Designing a minibinder for 6-carboxy-5,6,7,8-tetrahydropterin synthase

The target is 6-carboxy-5,6,7,8-tetrahydropterin synthase: MKWEISKTFRFEAGHRVWKQNLTYGRGAQFTKEKPVNKCVNLHGHSYVLEVTVGSDTLSEQDMVMDFYHVKNALKGLIEEIDHSFIIDVNDPMYPELKDVAEKYGAMKIFPVEFCPTAEALAKFFYDFLKKRLEEAGLLGEVKVVKVVLWETATSKAEYKEE

The starting binder is: SDEEYTLRLFQDGVLMVRTDYEWNDDRERWDAVVENVESGETEDIEVYGIRDSRDMQPLAIRLAKALLAKINRERQ

All structures and binding effects described here are computed, not measured.

Problem. Binder F10 lies against target K2 and E4, pairing its backbone with K2. True or false: the replacement F10Y changes predicted binding very little.

Solution. True, so the start remains the running best. Y10 keeps these contacts and adds a hydrogen bond to target E4, which may merely replace one with water.

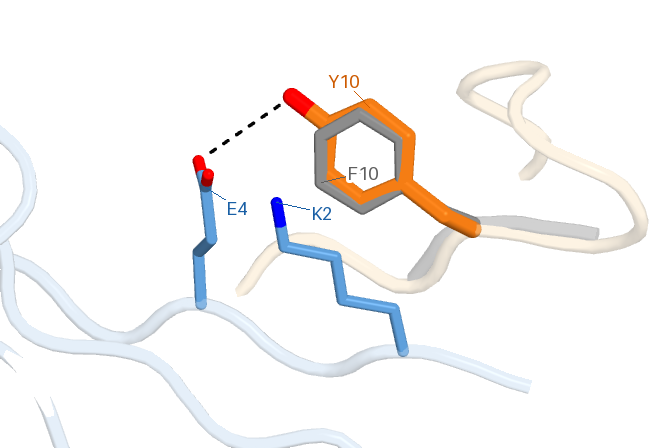
F10Y near target K2 and E4, with the old side chain gray, the new one orange and target residues blue. Dashes in these pictures mark polar contacts in a single prediction; some don't hold up in repeat predictions, and the text doesn't count them.

Problem. Binder R8 pairs its backbone with target E4, hydrogen-bonds to S6 and forms a salt bridge with E50. Does R8K weaken or strengthen the modelled association?

Solution. It weakens it. K8 keeps only the backbone pairing and sits near the positive target K146. Lysine probably lacks the reach and branched hydrogen-bonding tip this site favors.

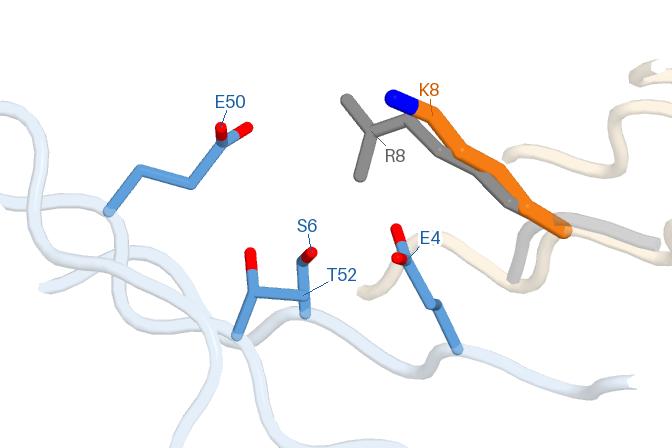
R8K near target E4, S6, E50 and T52.

Problem. Binder E4 pairs with and rests against target T8 and forms a salt bridge with R10. Binder L9 touches target M1 and W3. How do E4H and L9F affect the computed favorability of binding?

Solution. It goes down. H4 retains only backbone pairing, F9 touches only W3, and binder I61 shifts from W3 to target D62. The lost charge pair or crowding around W3 could be responsible.

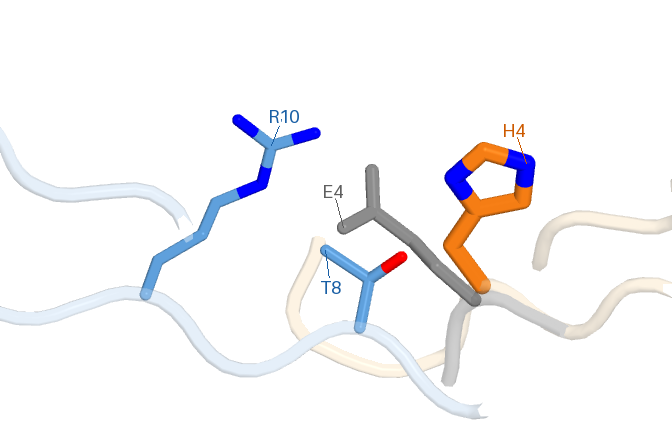
E4H near target T8 and R10.

Problem. Binder E4 contacts target T8 and R10, binder L7 target W3 and I5, and binder F10 target K2 and E4. Would you expect E4D, L7M and F10L to leave the target more firmly bound?

Solution. No, far less firmly in the prediction, and the binder cannot be placed reliably. Three changes along its pairing strand may undermine the fit, but none can be singled out.

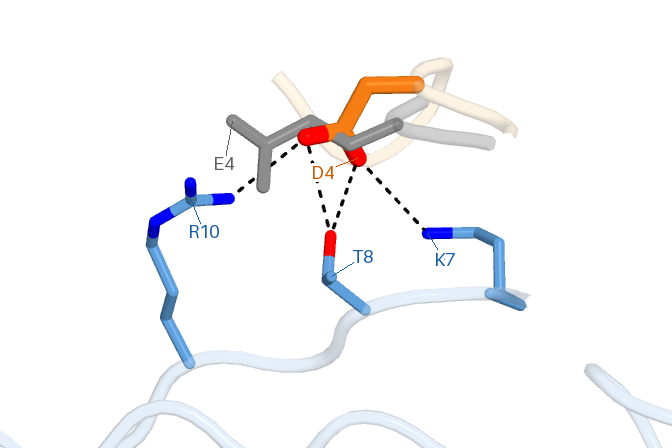
E4D near target K7, T8 and R10.

Problem. Binder E4 engages target T8 and R10, while binder E35 has no lasting target contact. In predicted binding, is E4G with E35R an improvement or a regression?

Solution. An improvement, and both replacements carry forward. G4 keeps only backbone pairing, and R35 makes no lasting contact. Binder E3 takes over the salt bridge to R10, and binder D2 the one to target K71. This rearrangement may compensate for the missing glutamate, though neither replacement is tested alone.

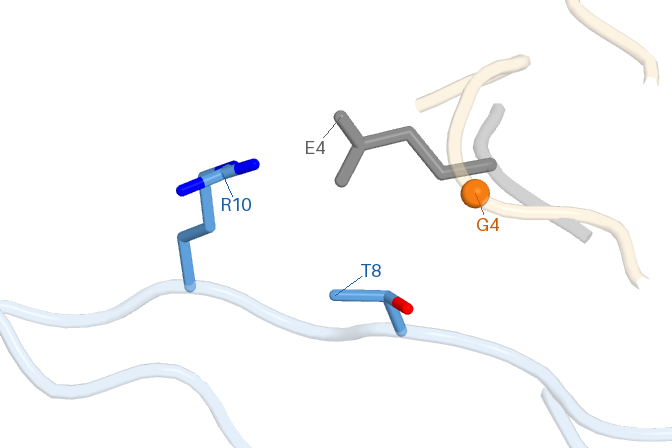
E4G near target T8 and R10.

Problem. Binder F10 lies against target K2 and E4, and binder R54 against target D66 and Y68. True or false: compared with the running best, F10N with R54H changes predicted binding very little.

Solution. False; it deteriorates sharply, and no dependable bound arrangement emerges. Losing the broad ring at position 10 is a plausible cause, but H54 may contribute.

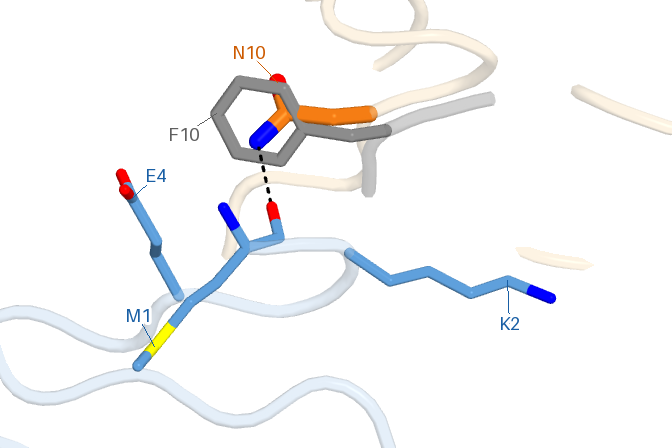
F10N near target M1, K2 and E4.

Problem. Binder Q57 touches target M63 and F67 and hydrogen-bonds to the backbone of M65 and F67. Binder F10 covers target K2 and E4. Does F10E with Q57L weaken or strengthen the computed association?

Solution. It weakens it greatly, leaving the binder's placement uncertain. E10 may repel target E4, and leucine's side chain cannot supply glutamine's hydrogen bonds.

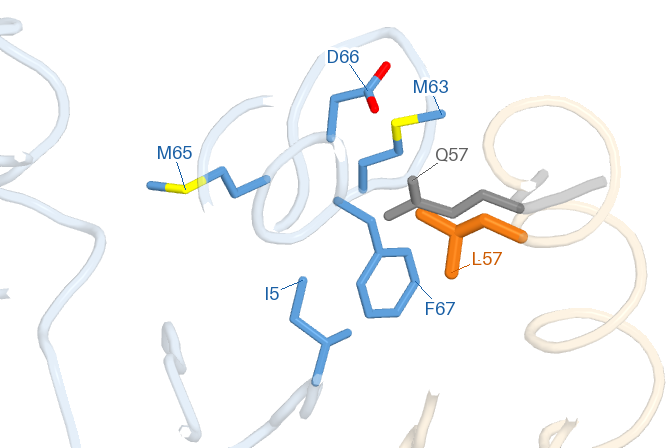
Q57L near target I5, M63, M65, D66 and F67.

Problem. Binder S1 grazes target K7 and K71. Binder Q57 bonds to the target backbone and, like P58, touches target M63. How do S1E, Q57F and P58Y affect the predicted favorability of binding?

Solution. It falls steeply. E1 has no lasting contact, F57 meets target I5, M63 and F67, and Y58 meets target Q61 and M63. The added bulk apparently cannot offset losing the Q57 hydrogen bonds and the salt bridge from binder E3 to target R10.

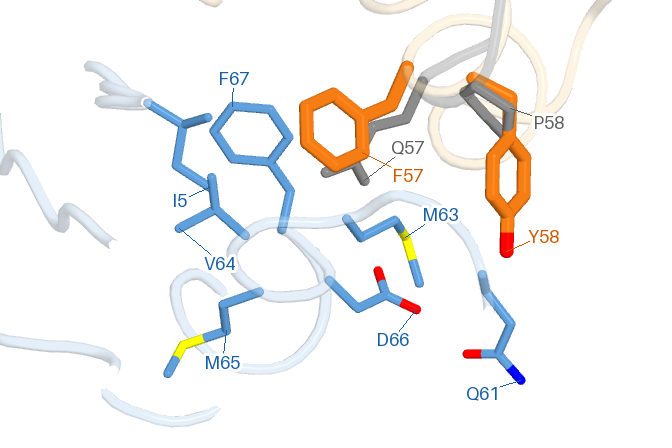
Q57F and P58Y near target I5, Q61, M63 and F67.

Problem. Binder E3 makes a backbone hydrogen bond to target K7 and a salt bridge with R10. Binder K65 leans on target W3. Would you expect E3V with K65R to hold the target more firmly?

Solution. No, predicted binding is much weaker. V3 keeps the hydrogen bond and touches R10, while R65 retains W3 and gains a salt bridge with target D62. The charge pair lost at R10 may matter more than the one gained.

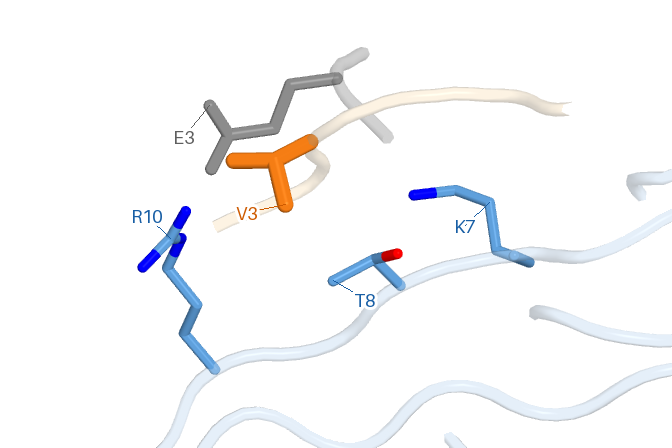
E3V near target K7, T8 and R10.

Problem. Binder M56, in the helix, makes no persistent target contact. In modelled binding, is M56A an improvement or a regression?

Solution. A regression. A56 also lacks target contacts, so any effect is probably indirect, perhaps through the binder's own packing. Binder E3 loses its bonds to target K7 and R10, and binder Y5 its hydrogen bond to target K71.

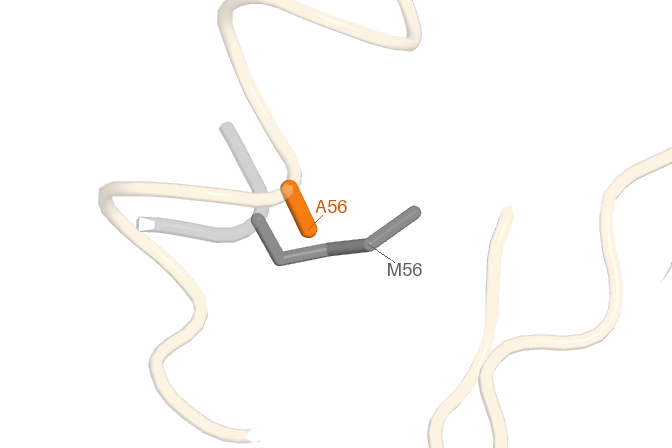
M56A, with no target residue close enough to draw.

Problem. Binder L9 touches target M1 and W3, binder Q57 bonds to the backbone of target M65 and F67, and binder I61 rests against target W3 and M63. True or false: L9Y, Q57S and I61N together change predicted binding very little.

Solution. False; it drops severely, with no trustworthy placement. Serine may be too short to reach the backbone, and asparagine too polar for W3 and M63, though the effects cannot be separated.

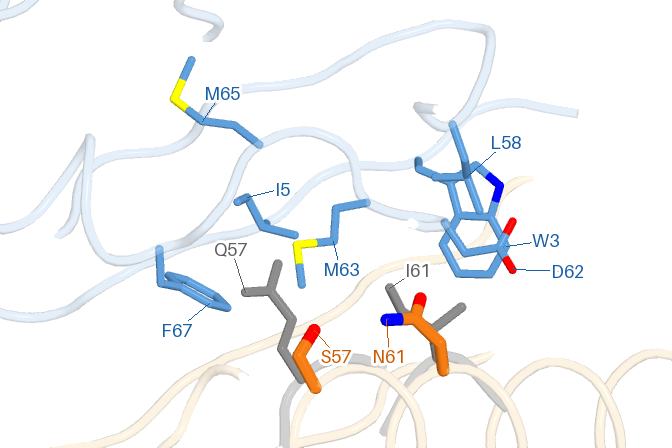
Q57S and I61N, laid onto the earlier design's pose, near target W3, M63, M65 and F67.

Problem. Binder I61 sits in the helix against target W3 and M63. Does I61K alone weaken or strengthen the predicted association?

Solution. It weakens it drastically, and the complex cannot be modelled with confidence. Burying a charge against these nonpolar side chains is probably costly.

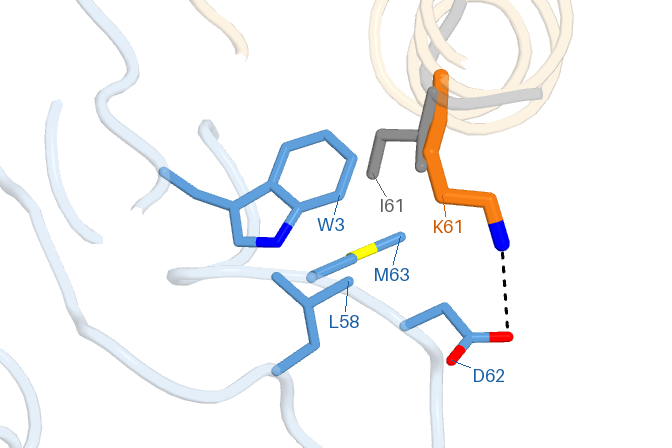
I61K near target W3, L58, D62 and M63.

Problem. Binder E3 bonds to target K7 and R10, and binder G4 pairs with target T8. How do E3Y and G4H affect the computed favorability of binding?

Solution. It goes far down. Y3 holds no lasting contact, and H4 only brushes target S6, K7 and T8. With the salt bridge and backbone pairing gone, this end of the strand seems to peel away.

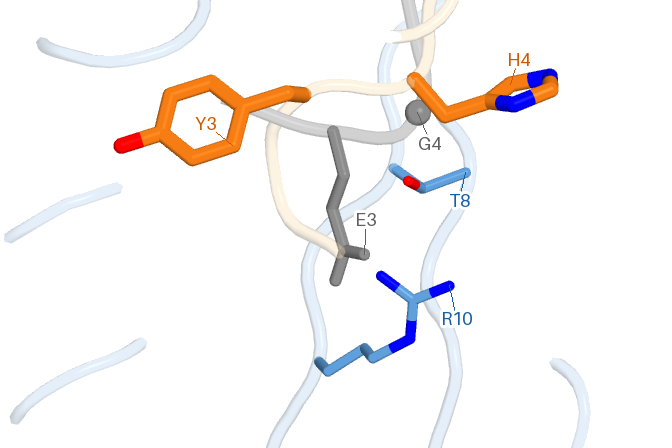
G4H and E3Y near target T8 and R10.

Problem. Binder R54, in the helix, lies against target D66 and Y68. Would you expect R54S to leave the target bound more firmly than the running best does?

Solution. Yes, predicted binding is firmer, and R54S carries forward. S54 hydrogen-bonds to D66. A small hydroxyl side chain may suit this spot better than a long, flexible arginine that forms no salt bridge there.

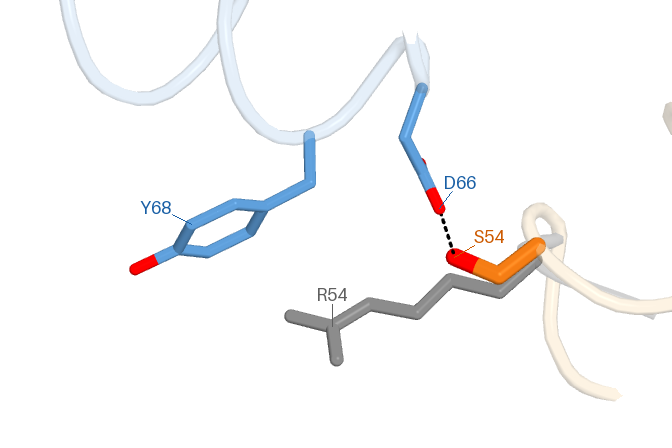
R54S near target D66 and Y68.

Problem. Binder G4 pairs with target T8, while binder T19, in the second strand, and R27, in a loop, have no lasting target contacts. In predicted binding, is G4E with T19I and R27F an improvement or a regression?

Solution. An improvement, and all three carry forward. The restored E4 again rests on T8 and bridges to target R10, while binder E3 returns to target K71 and binder S53 meets target F67. I19 and F27 make no lasting contact but may help indirectly, so E4 cannot take sole credit.

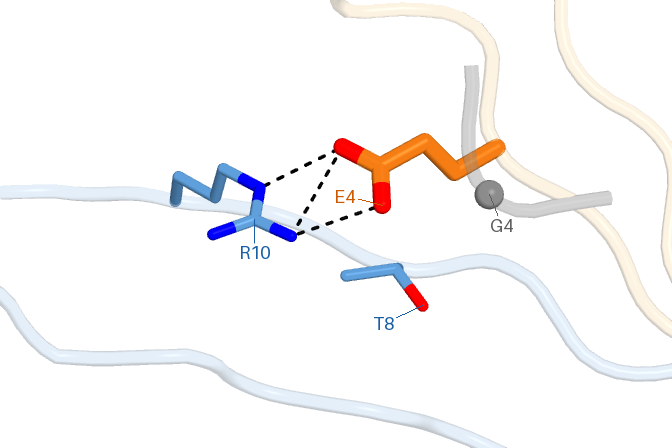
G4E near target T8 and R10.

Problem. Binder D2 bonds through its backbone to target K7, binder L7 touches target W3, and binder S54 bonds to target D66. True or false: D2Q, L7K and S54K together change computed binding very little.

Solution. False; it deteriorates greatly. Q2 keeps its bond, but binder K7 trades W3 for target I5, K54 only skims target M63 and D66, and binder E4 separates from target T8. Both new lysines plausibly fit poorly, one in a nonpolar patch and one where a short side chain does well.

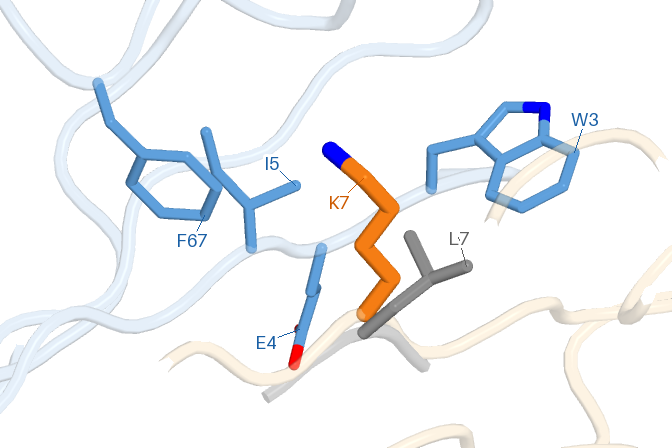
L7K near target W3, E4, I5 and F67.

The best design overall carries T19I, R27F, E35R and R54S, and is predicted to bind far better than the start: SDEEYTLRLFQDGVLMVRIDYEWNDDFERWDAVVRNVESGETEDIEVYGIRDSSDMQPLAIRLAKALLAKINRERQ

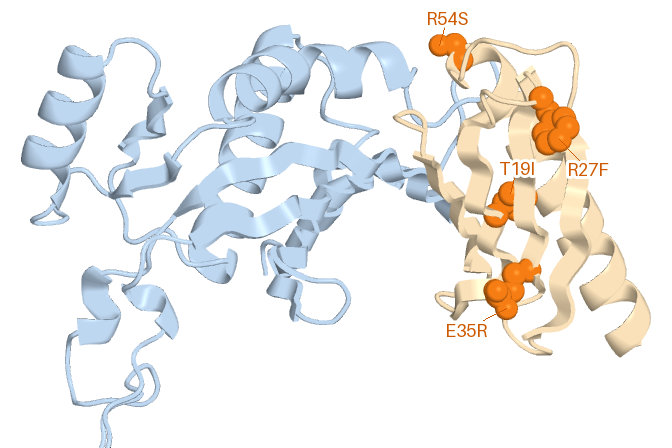
The final complex, with the target pale blue, the binder pale orange and side chains that differ from the start as orange spheres.

The predictions favor a binder strand whose positions 4, 6, 8 and 10 pair backbone to backbone with target T8, S6, E4 and K2. Along it, they prefer arginine over lysine at 8, accept phenylalanine or tyrosine at 10, and favor a glutamate at 3 or 4 within reach of target R10.

They also favor nonpolar binder L7, L9 and I61 around target W3, glutamine at 57 to bond with the target backbone near M65, serine at 54 facing target D66, and methionine over alanine at 56. The clearest thing to avoid is lysine at 61. Lysine at 7, losing the ring at 10 and replacing Q57 also look unfavorable, although each appears only alongside other replacements.